Designing a minibinder against a Pseudoalteromonas chalcone isomerase domain-containing protein

Our target, a chalcone isomerase domain-containing protein from Pseudoalteromonas, has this sequence: MRLLLLLLTLLSLNVGATQEDCATDKLFDGKLFELEVSWGSYGVYRAVYKFCYSKQSYLYYELYEPVAIDSISETFMKYSKSAKLPTSLANKIKTQYELAVLKLNNDTVVGFHGSKWCFKPKSGLNYGQYCYWSPTYNNKQRGLDHLVELKTLVSHVFEE

We start from this 63-residue minibinder: DRPSYVDELDIGSLKRAIKRFEEKAEEARRSGYAPDDIKELRGAASVVVADALYILKGLELMQ

Computed backbone of the complex, before any changes:
């Protein structure tokens, strides 16, 4: 009885325990990238994907919507979601992230309406920031096809 | 044709802004137009105006 209870306690500890798990809402050490998509007038609608790769990988989603648009635009977080990722999906996202990083470029296409995507890969303690107008538009010609596929992968996690 | 590329007009944002305005109007009505609810309703109205103007500017650029 006591030995079995101790064994179950040890198993519970192992299931719940790693310090490098992607658990916090502020910053987690295993975060590989953020992807921010903004749209609407003044870009005040904003969706943020945060991907953390570790022993147990997580994907986070935050949606911001405007409270007011006047001399000082205010937004609020409408909701947030998180998903515990199966290893195979986490590895697929990590691979697509690496492909997107290899194809990073200084695309300067601009337009009106559509969306602005800011890709923020982690490099050591620093994050790069690469922003593109509507990467789905002529994505292959612009060398953005890997970034578009990365966004497709992460967005599908939270669809439905 | 166009001076710059204009993507599909963001009708979705306007629709969402109108929905939020309607929700805030109902909340204000239920409170008897309490000051905080009026402030939120004015904010929601400003978003509807901004999103409509965004569409109008897009239409002007499609010339």
């Amino acid at each position: 009885m006591r030995l079995l209870l101790l064994l179950l306690t040890l198993l519970s500890l192992n299931v719940g325990a790693t310090q490098e798990d992607c658990a916090t809402d502020k910053l987690f050490d295993g975060k590989l990238f953020e992807l921010e998509v903004s749209w609407g007038s003044y870009g005040v609608y904003r969706a943020v994907y945060k991907f953390c790769y570790s022993k147990q990988s997580y994907l986070y989603y935050e949606l911001y919507e405007p409270v007011a648009i006047d001399s000082i635009s205010e937004t609020f977080m409408k909701y947030s979601k998180s998903a515990k990722l199966p290893t195979s999906l986490a590895n697929k996202i990590k691979t697509q992230y690496e492909l997107a990083v290899l194809k990073l470029n200084n695309d300067t296409v601009v337009g009106f309406h559509g969306s602005k995507w800011c890709f923020k890969p982690k490099s050591g303690l620093n994050y790069g920031q690469y922003c593109y107008w509507s990467p789905t538009y002529n994505n292959k010609q612009r060398g953005l096809d890997h970034l578009v596929e990365l966004k497709t992968l992460v967005s599908h996690v939270f669809e439905e | 044709d166009r001076p710059s590329y204009v993507d599909e007009l963001d009708i979705g944002s306007l629709k969402r802004a109108i929905k939020r305005f309607e929700e805030k109007a109902e909340e204000a009505r239920r409170s008897g137009y309490a000051p905080d609810d009026i402030k939120e309703l004015r904010g929601a109205a400003s978003v509807v105006v901004a999103d409509a103007l965004y569409i109008l500017k897009g239409l002007e650029l499609m010339q």

Let us walk around the site. The binder's N-terminal loop runs along the backbone of target Phe112 and rests against target Trp133 and Tyr137. Helix 1 presents Ser13 to target Trp39 and Tyr45, and Arg16 to target Glu65. Helix 2 covers target Pro66, Ala68 and Ile69 with Val47, then continues toward target His113.

All structures and binding changes here are computational predictions, unconfirmed by measurement. We compare each mutant with the parent sequence, meaning the best design so far. Target residues are always identified as such; all others belong to the binder.

1. Asp7Leu/Tyr54Gly is predicted to weaken binding greatly. In the parent sequence, loop residue Asp7 hydrogen-bonds to target Phe112 and Ser134, while Tyr54 in helix 2 lies against target Gly40, Ser41, Phe112 and His113. The mutant cannot be placed reliably. Glycine removes a broad aromatic surface and may loosen the helix, although either substitution could be responsible. We keep the starting design.

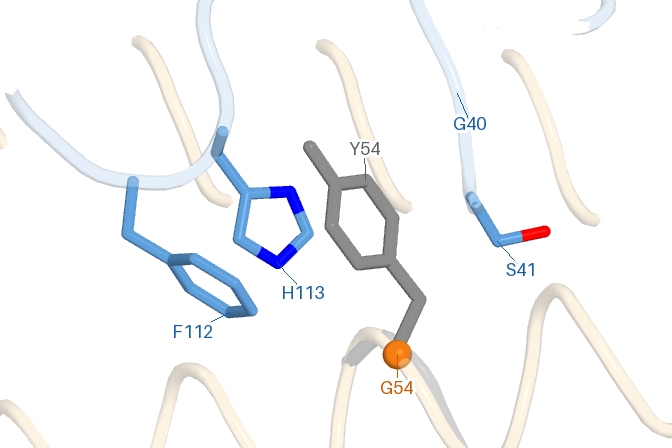
Tyr54Gly overlaid on the parent's pose, with the old side chain gray, the new residue orange, and target Gly40, Ser41, Phe112 and His113 blue. Each close-up shows one of several predicted models, with close polar atoms joined by dashes; some don't hold up in repeat predictions, and the text doesn't count them.

2. With Lys57Asp/Gly58Ala, predicted binding is improved. In helix 2, Lys57 leans on target Phe112, whereas Asp57 touches and hydrogen-bonds to target His113. Ala58 sets its methyl group against that same histidine, which glycine only grazes. A better fit around the ring and alanine's preference for helices may both contribute. This mutant becomes the parent sequence.

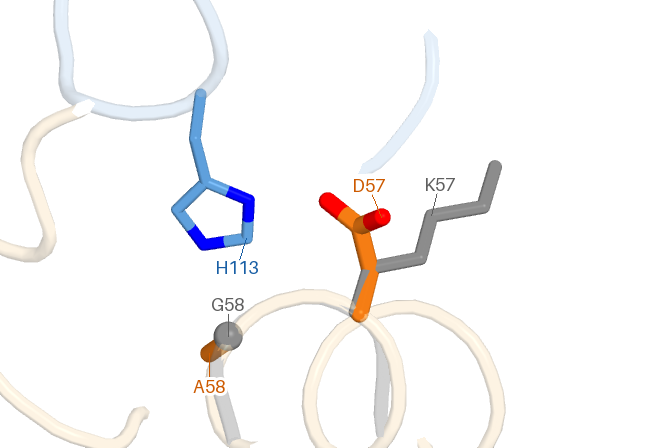
Lys57Asp/Gly58Ala beside target His113, with the old binder overlaid on the new pose.

3. Tyr5Phe/Ala58Gln is far inferior by the score and is dropped. In the loop, Phe5 still meets target Trp133 and Tyr137, but loses tyrosine's hydrogen bond to target Thr136 and its backbone pairing with target Phe112 and Gly114. Gln58 gives up alanine's contact with target His113. The missing hydroxyl and the longer side chain at 58 are both plausible causes.

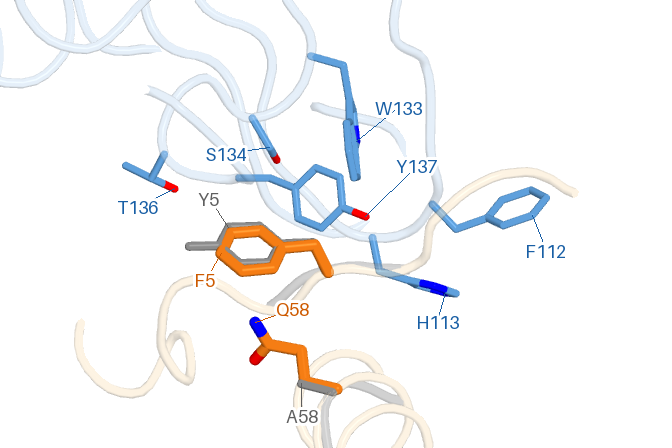
Tyr5Phe/Ala58Gln with target Phe112, His113, Trp133, Thr136 and Tyr137.

4. Pro3Gln/Ala44Gln underperforms badly in silico. Pro3 nestles against target Gly111, Trp133 and Tyr137, whereas glutamine merely brushes the region, and nearby Tyr5 loses its backbone pairing. In helix 2, Gln44 gains a backbone hydrogen bond to target Val67, apparently too little to offset a loosened loop. The parent sequence stays.

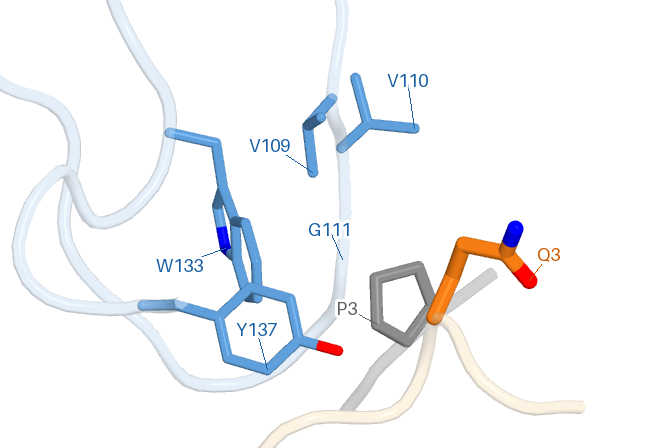
Pro3Gln near target Val110, Gly111, Trp133 and Tyr137.

5. Ser4Asn/Arg16Met is expected to hurt binding. Ser4 hardly engages the target, while Asn4 hydrogen-bonds to target Val110, Phe112 and Tyr137. But its neighbor Pro3 loses its own bond to target Phe112, so this is partly an exchange. In helix 1, Met16 touches target Tyr45 and Glu65 but cannot form arginine's salt bridge, which may tip the balance. Neither substitution is kept.

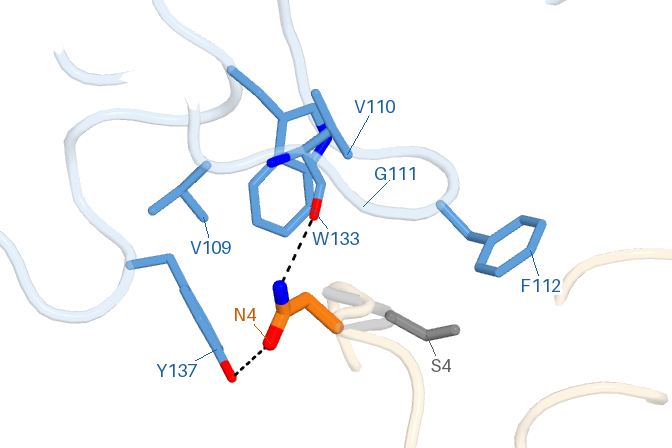
Ser4Asn with target Val110, Phe112, Trp133 and Tyr137.

6. For Arg16Trp/Gly43Ile, predicted binding is sharply reduced, and we discard the mutant. Tryptophan cannot replace the charge that Arg16 offers target Glu65, and isoleucine adds branched bulk where helix 2 skims target Val67 and Ala68. No dependable binding geometry emerges, so these explanations are inferred from the parent sequence's contacts.

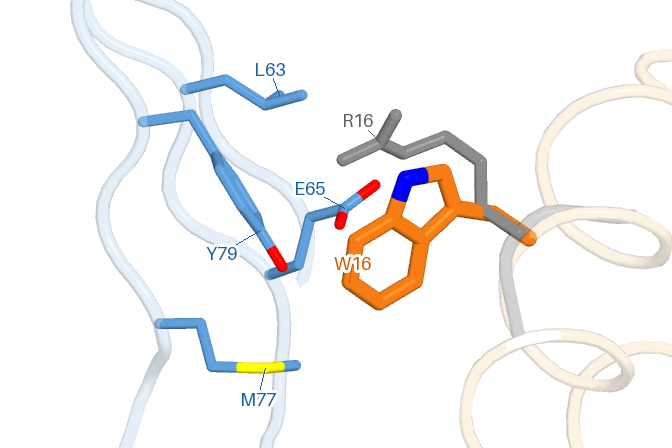
Arg16Trp overlaid on the parent's pose, near target Leu63, Glu65, Met77 and Tyr79.

7. Arg16Ile/Asp57Gln is much inferior by the score. Isoleucine removes the charge facing target Glu65, and glutamine changes the length and charge of the group bonded to target His113. The mutant's placement is uncertain. Loss of the salt bridge is a recurring suspect, though not isolated here, and the parent sequence stands.

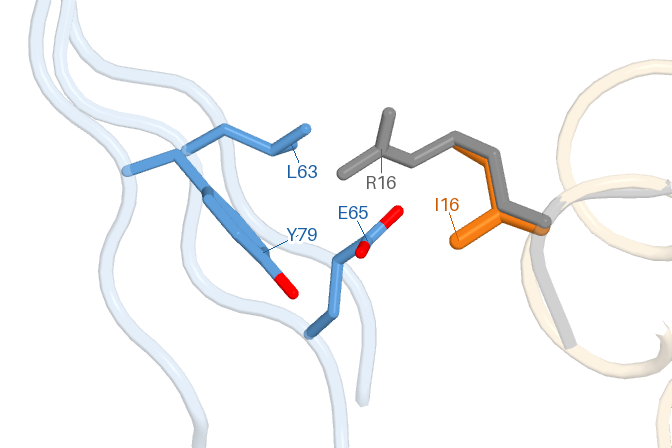
Arg16Ile overlaid on the parent's pose, near target Leu63, Glu65 and Tyr79.

8. Ser4Val/Ala44Trp is predicted to weaken binding severely and is set aside. The original residues make only glancing contact, Ser4 with target Phe112 and Ala44 with target Val67, and the mutant yields no trustworthy complex. Lost contacts explain little here; perhaps the larger hydrophobic side chains crowd the interface or distort the loop.

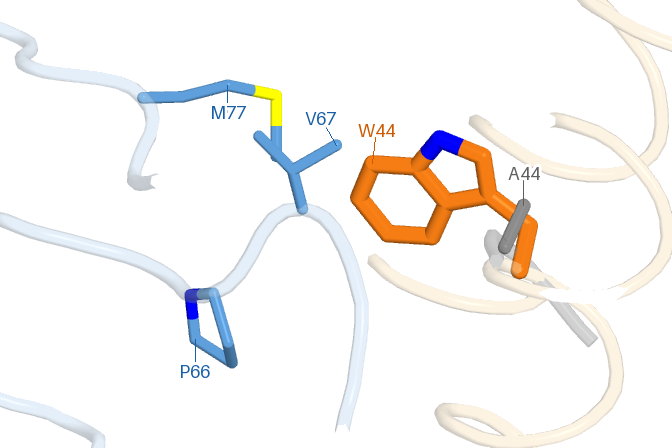
Ala44Trp overlaid on the parent's pose, near target Pro66, Val67 and Met77.

9. Pro3Ile/Ser13Leu underperforms in silico. Ile3 retains the backbone bond to target Phe112 and the packing against target Trp133 and Tyr137, but loses target Gly111. In helix 1, Leu13 keeps serine's contact with target Tyr45 and adds target Trp39. Meanwhile, Tyr54 loses a hydrogen bond to target Gly114, and Asp57 its packing against target His113, suggesting that the binder sits less well. We keep the parent sequence.

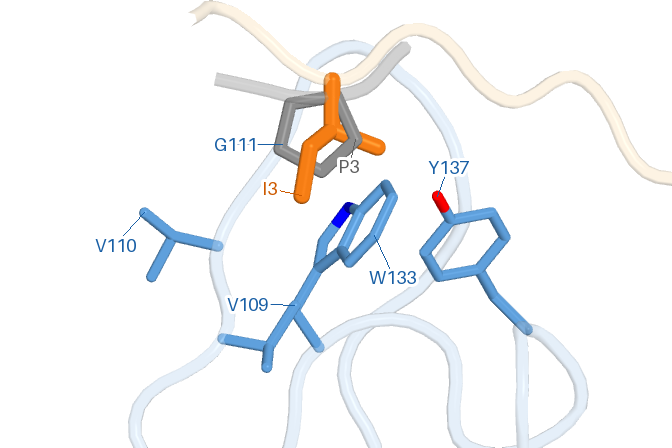
Pro3Ile near target Val110, Gly111, Trp133 and Tyr137.

10. Pro3Val/Ala50Ile is expected to hurt considerably and is not retained. Val3 preserves proline's contacts except that with target Gly111. In helix 2, Ile50 still meets target Ile69 but lacks alanine's backbone hydrogen bond to target Ser41. These modest changes do not explain so large a drop, though proline's rigidity and alanine's small size may matter.

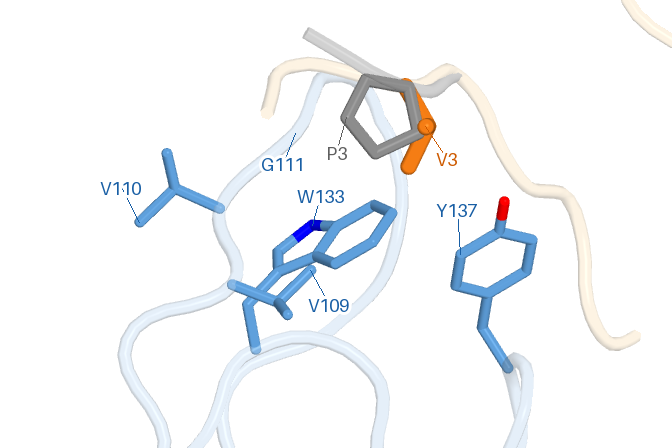
Pro3Val with target Val110, Gly111, Trp133 and Tyr137.

11. With Arg2Met/Arg16Asn, predicted binding is greatly reduced. In the parent sequence, loop residue Arg2 lies against target Phe112 and Arg16 pairs with target Glu65; the mutant has no convincing placement. Asparagine is short and neutral, so the missing salt bridge is again a reasonable explanation, with a possible contribution from position 2. Both arginines stay.

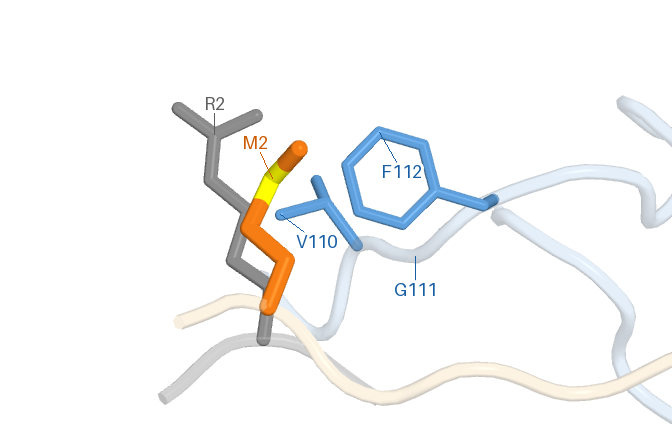
Arg2Met beside target Val110, Gly111 and Phe112.

12. Leu9His/Glu60Arg outperforms the parent sequence in silico. Leu9, early in helix 1, has no stable partner in that parent. His9 fits against target Val37, Trp39 and Trp117, hydrogen-bonds to target Lys151, and makes a backbone hydrogen bond to target Trp39. Its neighbor Glu8 gains a salt bridge to target Lys151. A polar ring seems well suited to this partly aromatic, partly charged patch. Position 60 in helix 2 has no lasting contact before or after, though its charge could matter. We carry both substitutions forward.

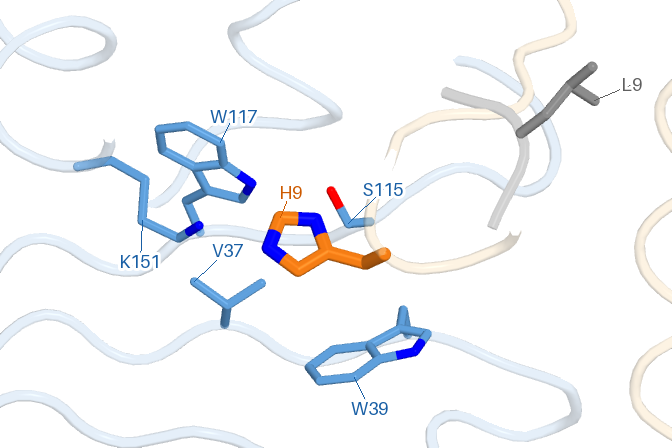
Leu9His with target Val37, Trp39, Trp117 and Lys151, the old binder overlaid on the new pose.

13. His9Leu/Asp57Lys is predicted to weaken binding. Restoring leucine forfeits histidine's contacts, and Glu8 loses its salt bridge to target Lys151. Lys57 touches target His113, as aspartate does. Since Arg60 is still present, this supports a role for His9, although the charge reversal at 57 clouds the comparison. We adopt neither reversion.

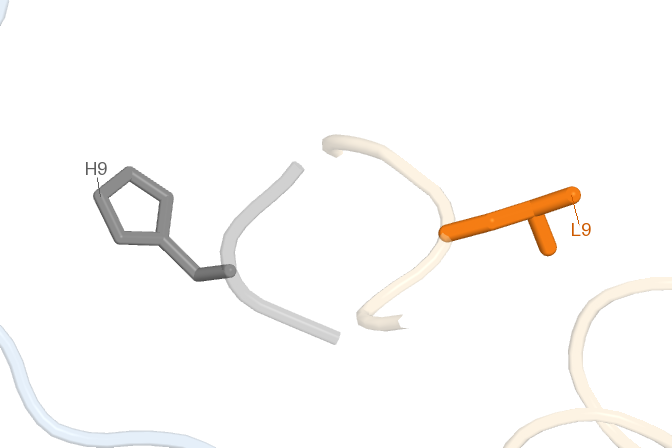
His9Leu, with the old binder overlaid on the new pose and no target residue close enough to draw.

14. Ser13Trp/Asp57Leu is inferior by the score, and by a wide margin. Ser13 sits against target Trp39 and Tyr45 and hydrogen-bonds to the former, in a space probably too tight for tryptophan. Leucine also removes a polar group beside target His113. The new contacts cannot be assigned with confidence, and the parent sequence remains.

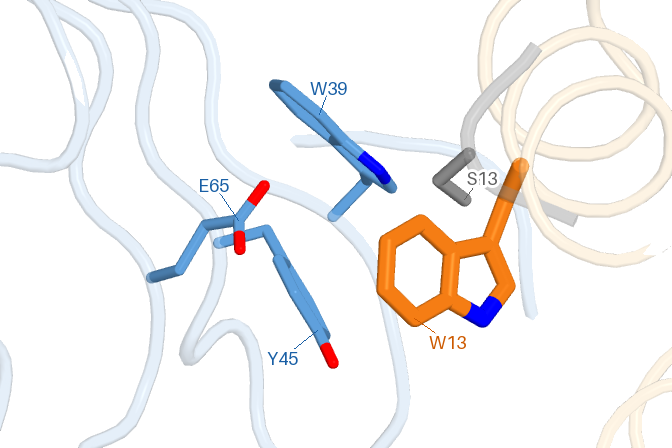
Ser13Trp among target Trp39, Tyr45 and Glu65.

15. For Arg2Tyr/Tyr5Leu, predicted binding is reduced. Tyr2 keeps the contact with target Phe112 and adds target Val110. Leu5 still meets target Trp133 and Tyr137, but loses hydrogen bonding to target Thr136 and backbone pairing with target Phe112. As with phenylalanine, hydrophobic packing alone seems an incomplete replacement for Tyr5. We leave this mutant behind.

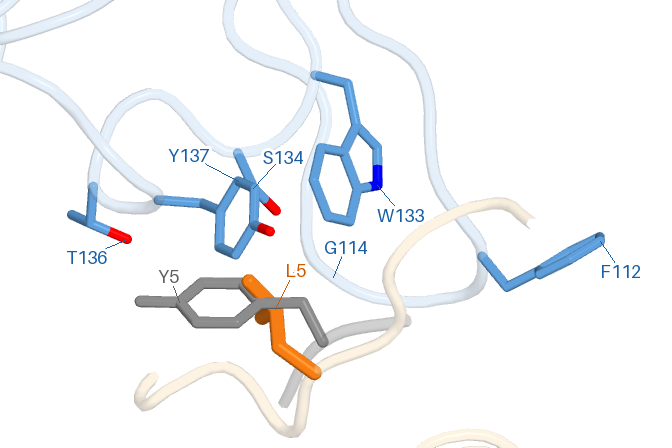
Tyr5Leu with target Phe112, Gly114, Trp133, Thr136 and Tyr137.

16. Asp10Asn/Glu23Arg is predicted to strengthen binding. Both positions lie in helix 1. Asp10 simply rests against target Gly114, while Asn10 also hydrogen-bonds to its backbone, plausibly because an amide can donate where a carboxylate cannot. Asp57 loses its packing against target His113. Position 23 has no persistent contact in either form, but the shift toward positive charge may contribute. This becomes the parent sequence.

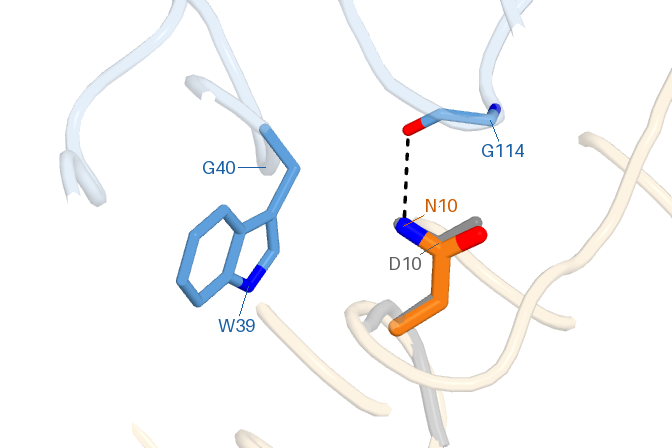
Asp10Asn near target Trp39, Gly40 and Gly114.

17. With His9Ser/Gly43Ser, predicted binding is essentially unchanged. Ser9 keeps the packing and backbone hydrogen bond with target Trp39 but gives up target Val37, Trp117 and Lys151. Ser43 settles against target Ala68, which glycine only skims, and Asp7 gains a hydrogen bond to target Ser115. Either the gains offset the losses, or the ring matters less than its contacts suggest. The parent sequence stays.

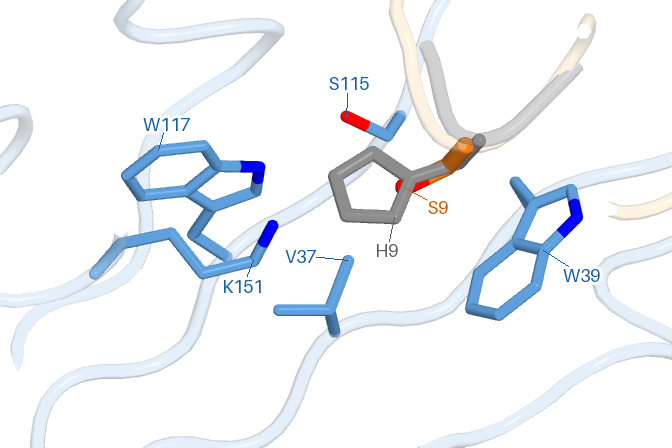
His9Ser with target Val37, Trp39, Ser115, Trp117 and Lys151.

18. His9Val/Tyr54His underperforms heavily in silico and is discarded. Valine puts a nonpolar, branched side chain where histidine meets target Trp39 and Lys151. His54 offers a smaller ring where tyrosine covers target Gly40, Ser41 and His113. Either change could be costly, and there is no reliable model of the complex to consult.

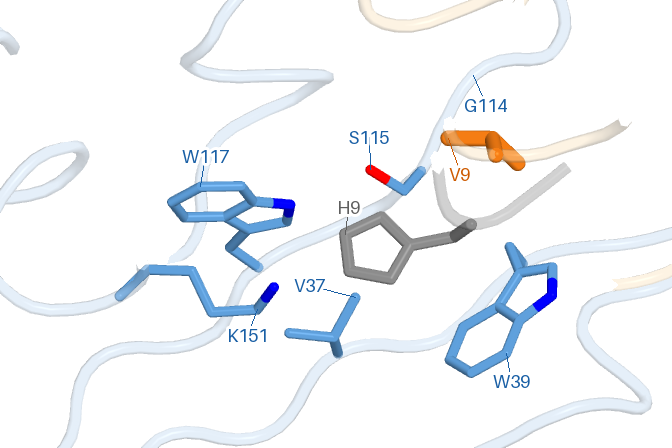
His9Val overlaid on the parent's pose, near target Val37, Trp39, Trp117 and Lys151.

19. Gly43Glu/Leu61Ile is about level with the parent sequence by the score. In helix 2, Glu43 makes fuller contact than glycine with target Val67 and Ala68, while Ile61 loses leucine's contact with target Phe112 and only grazes target His113. Asp57 regains a hydrogen bond to that histidine. The changes may cancel, and neither substitution is carried forward.

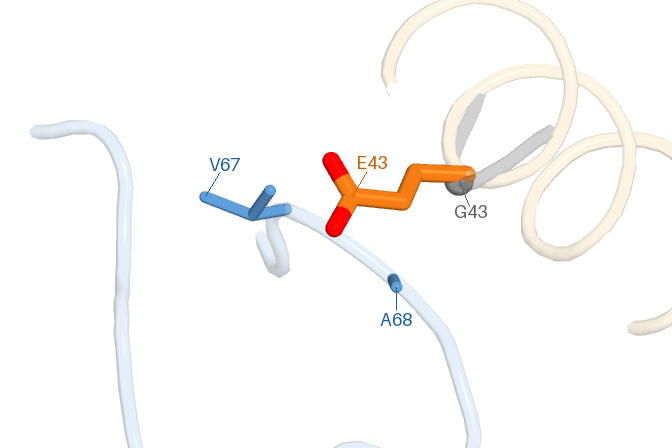
Gly43Glu beside target Val67 and Ala68.

The best design is therefore mutant 16, which carries Leu9His/Asp10Asn/Glu23Arg/Lys57Asp/Gly58Ala/Glu60Arg. It is far superior to the starting design by the score, and its interface is predicted with confidence.

Here is its sequence: DRPSYVDEHNIGSLKRAIKRFERKAEEARRSGYAPDDIKELRGAASVVVADALYILDALRLMQ

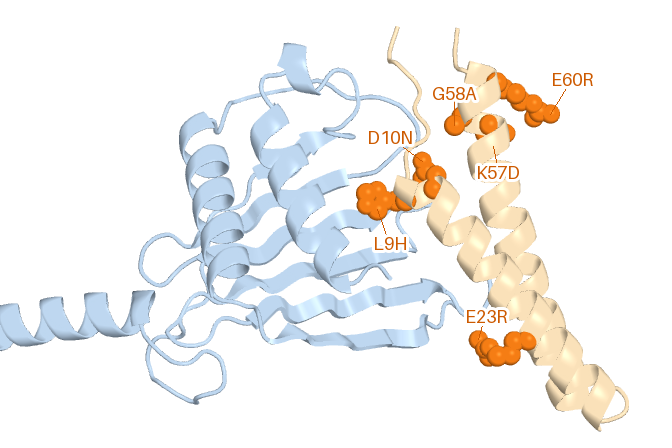
The final complex, with the target pale blue, the binder pale orange, and side chains that differ from the start as orange spheres.

So what does this target want from a binder? The substitutions come in pairs, so our reading of each position is an inference. In the loop, the predictions favor a rigid Pro3 and a hydroxyl-bearing Tyr5 against target Trp133 and Tyr137, with backbone pairing to target Phe112 and Gly114 and hydrogen bonding to target Thr136.

In helix 1, they favor a polar residue at 9 beside target Trp39: histidine, or possibly serine. They also favor an amide at 10 for the backbone of target Gly114, a small serine at 13, and positively charged Arg16 opposite target Glu65. In helix 2, they favor the broad ring of Tyr54 and the Asp57/Ala58 pair near target His113, with compact Ala50 against target Ile69. Arg20, Ser46, Val47 and Asp51 also line the modelled interface but remain untested, while Arg23 and Arg60 are retained without a direct contact.

The predictions argue against removing the charge at 16, shrinking either interface tyrosine, replacing Pro3, or adding bulk at 13, 44, 50 or 58. Position 43 appears to tolerate serine or glutamate. Extra hydrophobic contact alone does not ensure better predicted binding; the favored designs combine close packing with well-placed polar groups.